User: The target is a DUF4352 domain-containing protein from Flavobacteriales.

Target sequence: MILFLFTPILFLSQVDLSTMKSNTSTKTNWKKYTKQEGILIEYSFQQDNPTRAYKGEYLLLRITNSSNLNRHISWDFSAIYNSERCLNCDSNNEELHFENTVKANSSLTGNINNNKKGPLVIFHKFTDENYKGKRALEWQSFELKKLHIK

Starting nanobody, numbered sequentially along the chain: QVQLQESGGGLVQAGGSLRLSCTASGRTSSILFQGWFRQAPGKDREFVAAIFVLLNDTDNAGSVKGRFTISRDNAKNTVYLQMNSLKPEDTAVYYCAALVMGPKESTGPYLYWGQGTQVTVSS

Here is the predicted structure of the unmutated complex.
Amino acid sequence: MILFLFTPILFLSQVDLSTMKSNTSTKTNWKKYTKQEGILIEYSFQQDNPTRAYKGEYLLLRITNSSNLNRHISWDFSAIYNSERCLNCDSNNEELHFENTVKANSSLTGNINNNKKGPLVIFHKFTDENYKGKRALEWQSFELKKLHIK
Amino acid sequence: QVQLQESGGGLVQAGGSLRLSCTASGRTSSILFQGWFRQAPGKDREFVAAIFVLLNDTDNAGSVKGRFTISRDNAKNTVYLQMNSLKPEDTAVYYCAALVMGPKESTGPYLYWGQGTQVTVSS
């Protein structure tokens, strides 16, 4: 019996951004995505201009292993840009696949400037006031699909 | 790592046309976005046009709507910007940009930039 066979809760773990208030603070405010079996997954949004060319907003992910065992964690990132379009819903894009081992009593944290641990930093939208393109092409919700915790 | 190669810039008289090309090479299977920004002297860089590759959708800034057309050759990972009815205010360095979801070994998702190609529209 695999715990994920009971995943109606995991199907409901989609994060919808259409109701979220804009955060202009430079402090990172971590929100809970899920907590199970001693693993806490959190998300946060950070505005930055890492190339100093154009401002954007980025999704940061953090995984905390509060158990006394090393844990193996994987997922496929997906996002919905409007009600009709989904990034990586039916594909196996390896760039959107996270897989890693998180040591006992430790964390992996997305960092725009130094993220070597898979896709823990994901572009959300342009935020530059000079951006005059479609806002509907920013993604409105995301999900960590096929979440597997060993 | 993605590399972007721009071409097609130059000098043209007002009312004329130019076609810019931007070819992406390297690890290109995960390009979400490929498009064009421009920067005139003393001004901030501004968005021109883009294709959201996996969504097969395009977008243009209002100031170039109806004059500039963006298209993509998926087999070549090349984006074209057809610029018609050029005006002196279109004079700028045009930068190709591509948004690539980060590879497993590298830091973060990357917004890659080309070196820029000069477009000069004489009056």
């Amino acid at each position: 019996m695999i715990l994920f066979l009971f995943t109606p809760i995991l199907f409901l773990s989609q994060v919808d951004l259409s109701t979220m208030k804009s955060n202009t603070s430079t402090k990172t405010n971590w929100k809970k995505y899920t907590k199970q079996e001693g693993i806490l997954i959190e998300y946060s949004f950070q505005q930055d201009n890492p190339t100093r060319a154009y401002k954007g907003e980025y999704l940061l992910l953090r995984i905390t292993n509060s158990s006394n065992l090393n844990r193996h964690i994987s997922w496929d990132f997906s996002a919905i840009y409007n009600s009709e379009r989904c990034l990586n819903c039916d594909s196996n894009n390896e760039e959107l696949h996270f897989e890693n081992t998180v040591k006992a009593n430790s964390s992996l944290t997305g960092n725009i400037n130094n993220n070597k641990k898979g896709p823990l930093v994901i572009f959300h939208k342009f935020t530059d006031e000079n951006y005059k393109g479609k806002r509907a092409l920013e993604w409105q919700s995301f999900e960590l699909k096929k979440l597997h915790i060993k | 790592q993605v590399q972007l190669q721009e071409s097609g810039g130059g000098l043209v008289q007002a009312g004329g046309s130019l076609r810019l090309s931007c070819t992406a090479s390297g690890r290109t299977s995960s390009i979400l976005f490929q498009g064009w920004f421009r920067q005139a002297p003393g001004k901030d860089r501004e968005f021109v046009a883009a294709i959201f590759v996996l969504l097969n959708d395009t977008d243009n800034a209002g100031s170039v709507k109806g004059r500039f057309t963006i298209s993509r050759d998926n087999a070549k990972n090349t984006v074209y910007l057809q610029m018609n009815s050029l005006k002196p205010e279109d004079t700028a360095v045009y930068y190709c940009a591509a948004l690539v979801m980060g590879p497993k070994e590298s830091t973060g998702p990357y917004l890659y930039w080309g070196q820029g190609t000069q477009v000069t529209v004489s009056s």

Model: Every structure and outcome here is computed by a structural model, so the effects are plausible but untested.

User: What does L54->P in the binder's CDR2 do?

Model: It ranks about level with the starting design, which remains the running best. The leucine rests against target L87. The proline variant cannot be placed reliably, so the fate of that contact is unclear.

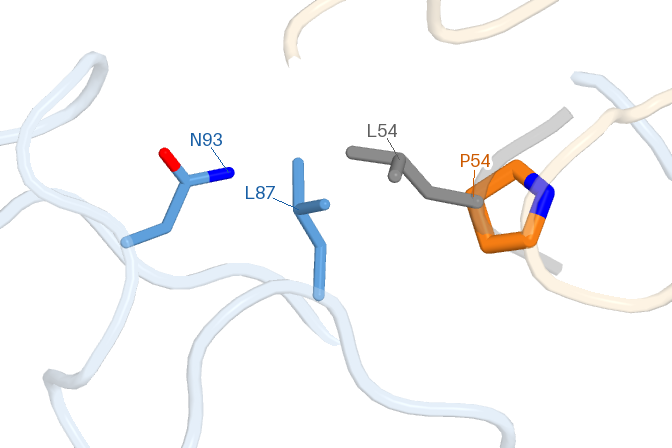
L54->P near target L87 and N93, with the old side chain gray, the new one orange and target residues blue. The close-ups each come from a single predicted structure, whose polar contacts are dashed; the discussion ignores those that don't recur across predictions.

User: And E105->P in CDR3?

Model: This comes out behind in the prediction and is dropped. Binder E105 has no lasting contact with the target, and the variant's pose is uncertain. Proline may restrict the loop's shape, but the contacts offer no explanation.

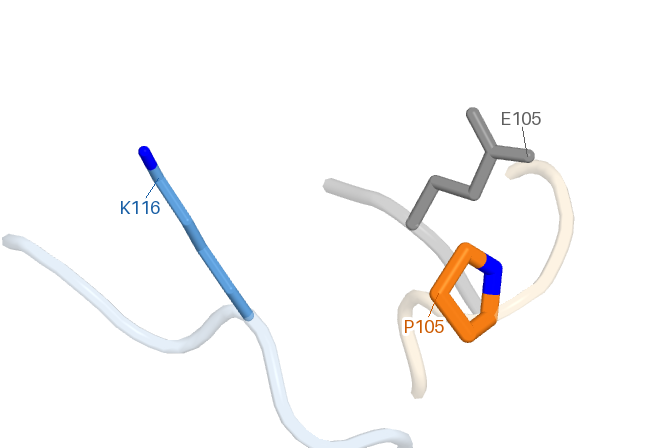
E105->P near target K116, with the variant overlaid on the earlier design's pose.

User: How does L99->F, also in CDR3, fare?

Model: The ranking hardly moves, so leucine stays. It lies against target F123. Phenylalanine could in principle stack with that ring, but the model gives no dependable arrangement for this variant.

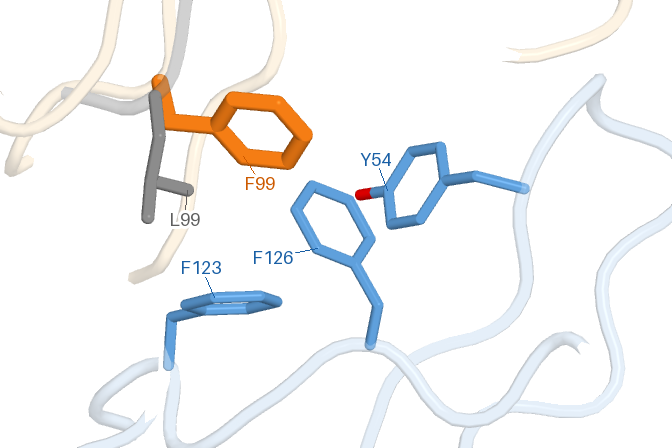
L99->F with target Y54, F123 and F126.

User: What about G102->A in the same loop?

Model: It ranks far better and becomes the running best. Glycine only grazes target E95, whereas alanine's methyl group nestles against target F98 and I122. New hydrogen bonds also appear: binder S29 to target E95, binder K104 to the backbone of target H97, and binder M101 to target F123, backbone to backbone. Alanine probably fills a small hydrophobic gap while steadying a flexible loop.

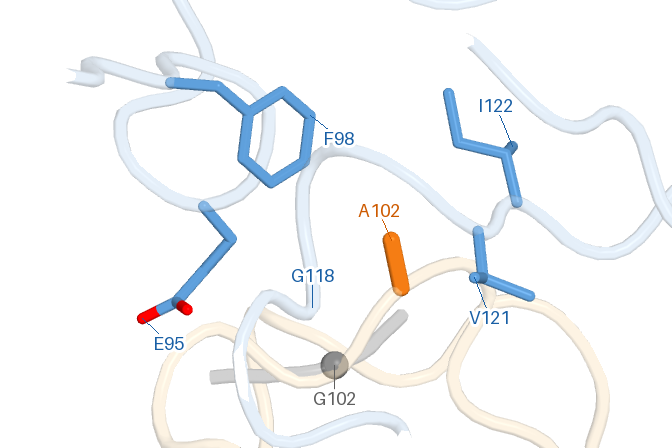
G102->A with target E95, F98, G118, V121 and I122.

User: What happens with Y110->K in CDR3?

Model: The design ranks worse, and tyrosine is kept. It sits against target Y58 and V121 and hydrogen-bonds to the V121 backbone, while lysine finds no stable partner. Binder P109 picks up contact with target Y58, but that apparently cannot replace a ring offering both a broad surface and a polar tip.

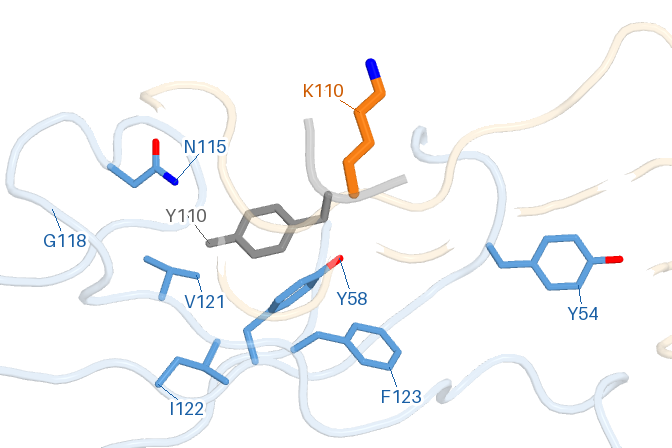
Y110->K with target residues including Y58, V121, I122 and F123.

User: How does S30->T in CDR1 compare?

Model: It falls behind the running best and is discarded. Threonine keeps serine's contact with target E95 and adds target L96. However, binder S29 loses its hydrogen bond to target E95, and binder D57 its salt bridge to target R135. The extra methyl may nudge the loop out of position.

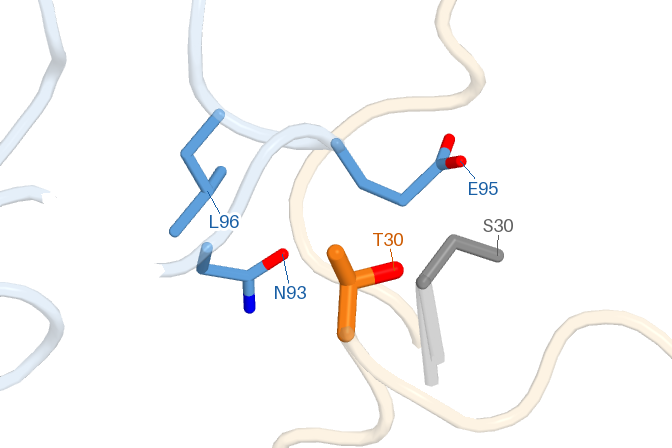
S30->T with target N93, E95 and L96.

User: What if L32->I in CDR1 and F52->E in CDR2 come together?

Model: The pair ranks worse, so neither is carried forward. Binder L32 only brushes target Y81 and L87, and isoleucine brushes just Y81. Binder F52 leans on target Y81 and L137, while glutamate makes only glancing contact with L87 and L137. A charge in these largely hydrophobic surroundings could be costly, though the two substitutions cannot be judged separately.

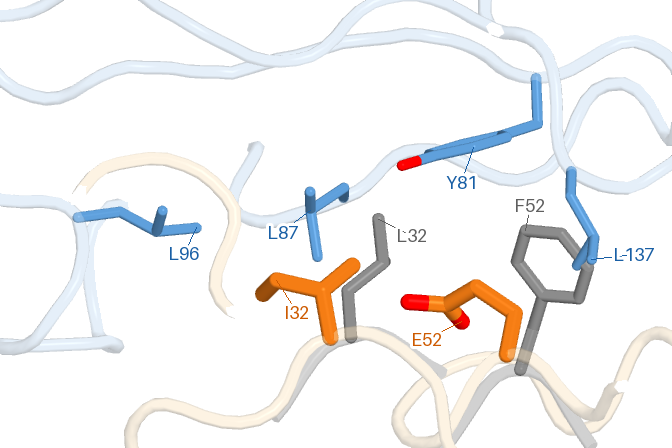
L32->I and F52->E with target Y81, L87, L96 and L137.

User: What does M101->Y do in CDR3?

Model: It comes out far behind in the prediction, and methionine stays. Methionine fits among target F77, L87 and I122, and its backbone pairs with that of target F123. Tyrosine retains L87, reaches target L96 and hydrogen-bonds to the F123 backbone, but loses F77 and I122. Binder D57 and D59 also give up polar contacts. This hydrophobic pocket seems to suit a flexible chain more than a rigid ring.

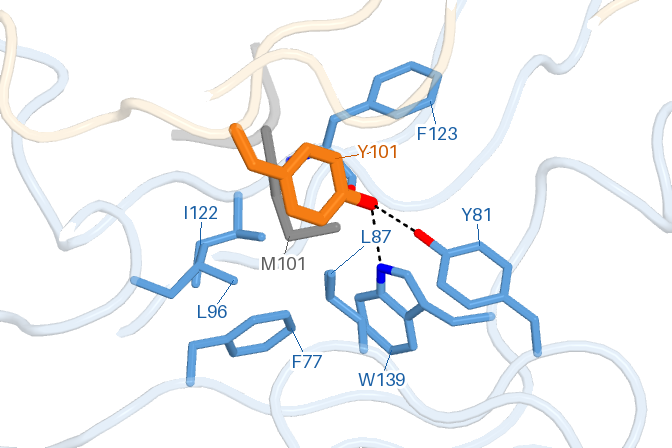
M101->Y with target residues including F77, L87, L96, I122 and F123.

User: And F52->H in CDR2?

Model: This step ranks better, giving a new running best. Phenylalanine touches target Y81 and L137. Histidine lets go of L137 but stays against Y81 and adds a hydrogen bond to it. In the binder's framework, F37 meets target Y54 and the F47 backbone bonds to target N130, although binder D57 loses its salt bridge to target R135. A ring that can also hydrogen-bond seems a good match for the target's tyrosine.

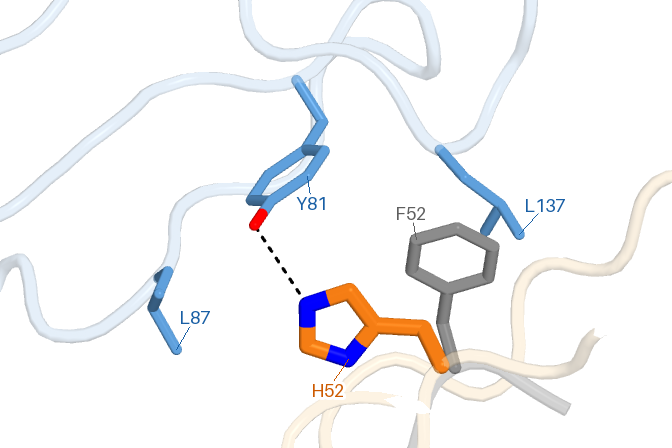
F52->H with target Y81, L87 and L137.

User: What about L32->S in CDR1 together with D57->Y in CDR2?

Model: Together they come out ahead in the prediction, and both join the running best. Position 32 goes from faint contact with target Y81 and L87 to nothing steady. Binder D57 hydrogen-bonds to target S83, touches A136 and forms a salt bridge with R85. Tyrosine instead spreads across target Y81, N82 and R85 and hydrogen-bonds to E84. That broad contact may help, but neither substitution is tested alone, so the credit belongs to the pair.

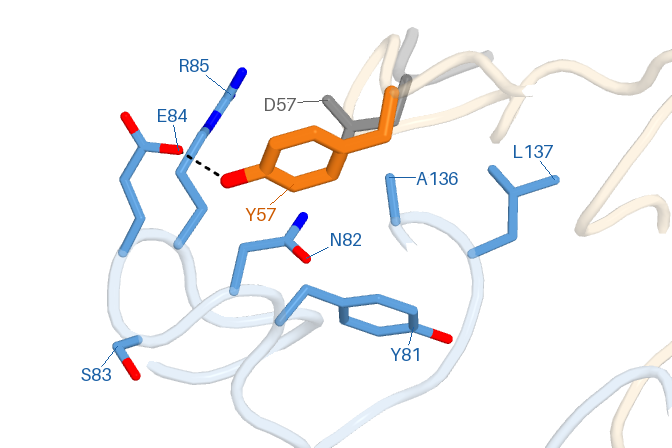
D57->Y with target residues including Y81, N82, S83, E84 and R85.

User: How does A50->M in CDR2 turn out?

Model: It ties, roughly, with the running best, which keeps alanine. Alanine scarcely reaches target L137, while methionine settles against both L137 and target F126. There appears to be room for a longer hydrophobic chain, but filling it brings no clear predicted gain.

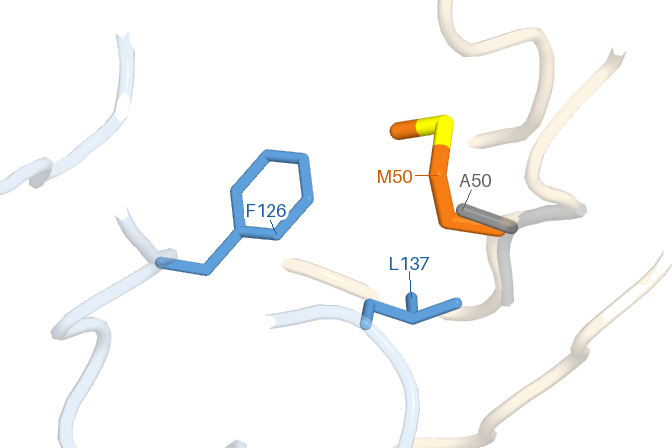
A50->M with target F126 and L137.

User: What comes of L55->F in CDR2?

Model: The rank is much the same, and leucine is retained. It contacts target Y81, R85 and L87, and its backbone hydrogen-bonds to R85. Phenylalanine covers the same residues plus target C86, but lacks that bond. Binder H52 also loses its hydrogen bond to target Y81, and binder L54 its contact with target L87. The gains and losses may simply cancel.

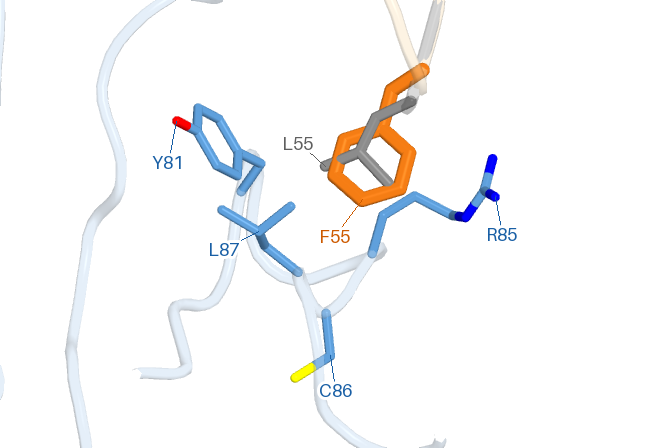
L55->F with target Y81, R85, C86 and L87.

User: And A50->R in CDR2?

Model: Arginine ranks worse and is not adopted. Where alanine just skims target L137, arginine lies against target F126 and forms a salt bridge with D128. But the binder shifts on the target: its E46 loses a hydrogen bond to target N130, its F47 leaves target D128, and its S29 no longer bonds to target E95. Since methionine is tolerated here, the likely trouble is accommodating the bulky charged tip.

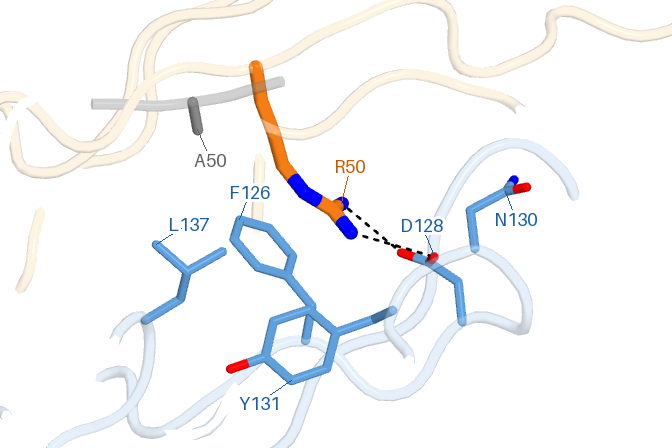
A50->R with target F126, D128, N130, Y131 and L137.

User: Does K104->R in CDR3 change anything?

Model: The prediction puts it about even, so lysine remains. Both side chains hydrogen-bond to the backbone of target E94 and H97, though arginine lacks lysine's close contact with target E95 and F98. Binder A102 also loses target F98, while binder M101 gains side contact with target F123. Either positive group seems able to serve this stretch of backbone.

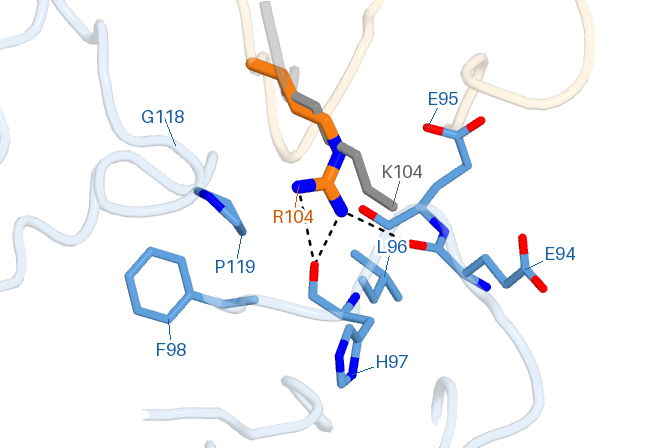
K104->R with target residues including E94, E95, H97 and F98.

User: What does Y57->L do in CDR2?

Model: It neither gains nor loses appreciably in rank, and tyrosine stays. Leucine keeps target Y81 and touches S83, giving up N82, R85 and the hydrogen bond to E84. This suggests that tyrosine's hydrogen bond is dispensable, and that the shared contact with target Y81 may matter more.

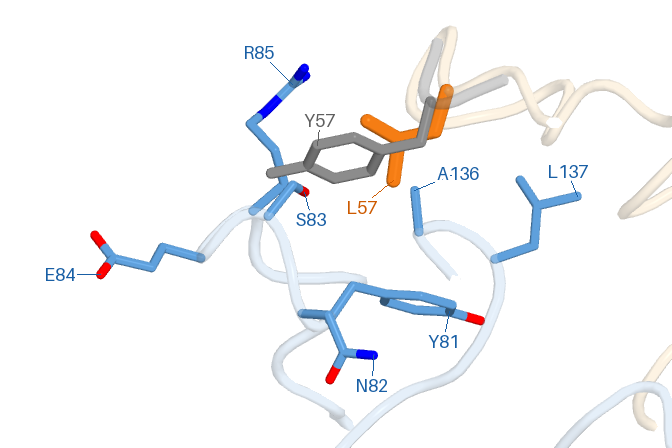
Y57->L with target residues including Y81, N82, S83, E84 and R85.

User: And Y57->W at the same position?

Model: Tryptophan comes out behind in the prediction and is set aside. Like tyrosine, it covers target Y81, N82 and R85. It also touches target E84 and A136, but makes no hydrogen bond to E84. Leucine lacks that bond too and holds its rank, so bulk is the likelier cause. Binder F47 moves from target D128 toward L137, which hints at some rearrangement.

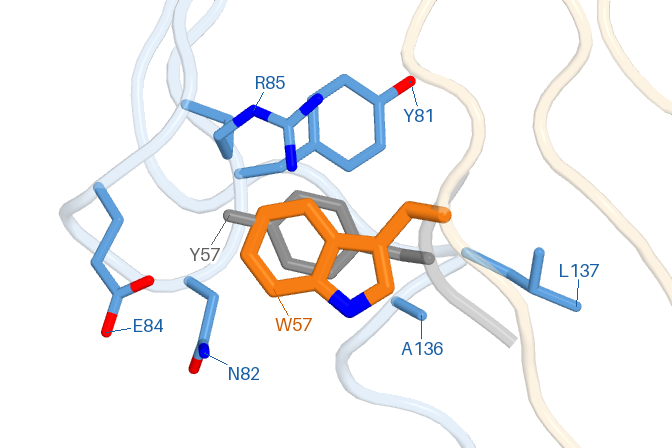
Y57->W with target Y81, N82, E84, R85, A136 and L137.

User: How does L55->N in CDR2 fare?

Model: It ranks far worse, leaving the running best unchanged. Leucine's contacts with target Y81, R85 and L87 disappear, along with its backbone hydrogen bond, and asparagine holds on to nothing consistently. Farther away, binder F33 loses target F123 and binder E46 loses target N130. Asparagine is close to leucine in size, and phenylalanine is tolerated, so the position probably depends on hydrophobic character.

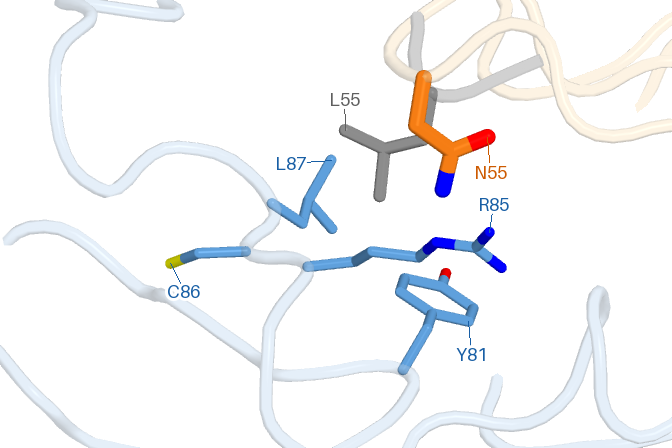
L55->N with target Y81, R85, C86 and L87.

User: Which design is best overall?

Model: The one carrying L32->S, F52->H, D57->Y and G102->A. It ranks far better than the start, and its interface is predicted with confidence.

Final sequence: QVQLQESGGGLVQAGGSLRLSCTASGRTSSISFQGWFRQAPGKDREFVAAIHVLLNYTDNAGSVKGRFTISRDNAKNTVYLQMNSLKPEDTAVYYCAALVMAPKESTGPYLYWGQGTQVTVSS

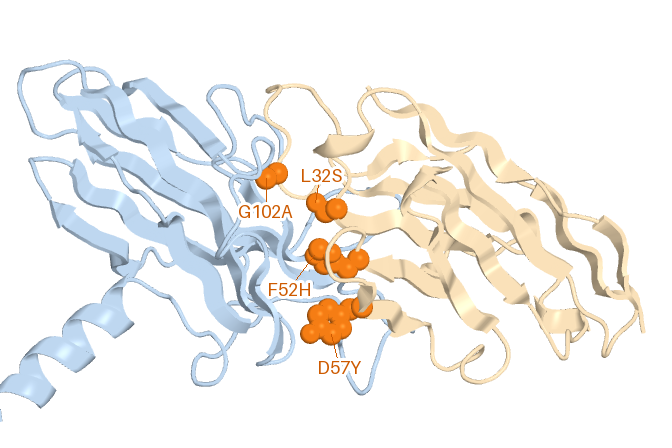
The whole final complex, with the target pale blue, the binder pale orange and side chains that differ from the start as orange spheres.

User: What does this target want from a binder?

Model: The predictions favor close hydrophobic fit supported by hydrogen bonds. In the binder's CDR3, they favor alanine over glycine at 102 against target F98 and I122, flexible methionine at 101 beside target L87 and F123, and tyrosine at 110 against target Y58 and V121. Lysine or arginine at 104 can bond to the backbone of target E94 and H97.

In CDR2, they favor histidine at 52 to pair with target Y81, leucine or phenylalanine at 55 over target Y81, R85 and L87, and tyrosine or leucine at 57. Around this core, binder R27 and S29 engage target E95, and framework residues meet target Y54 and N130, though these binder positions are never varied.

The predictions argue most strongly against tyrosine at binder position 101 and asparagine at 55. They also disfavor lysine at 110, proline at 105, threonine at 30, tryptophan at 57, arginine at 50, and glutamate at 52 combined with isoleucine at 32. An added contact, even a salt bridge, is not expected to strengthen binding if making it disturbs the rest of the interface.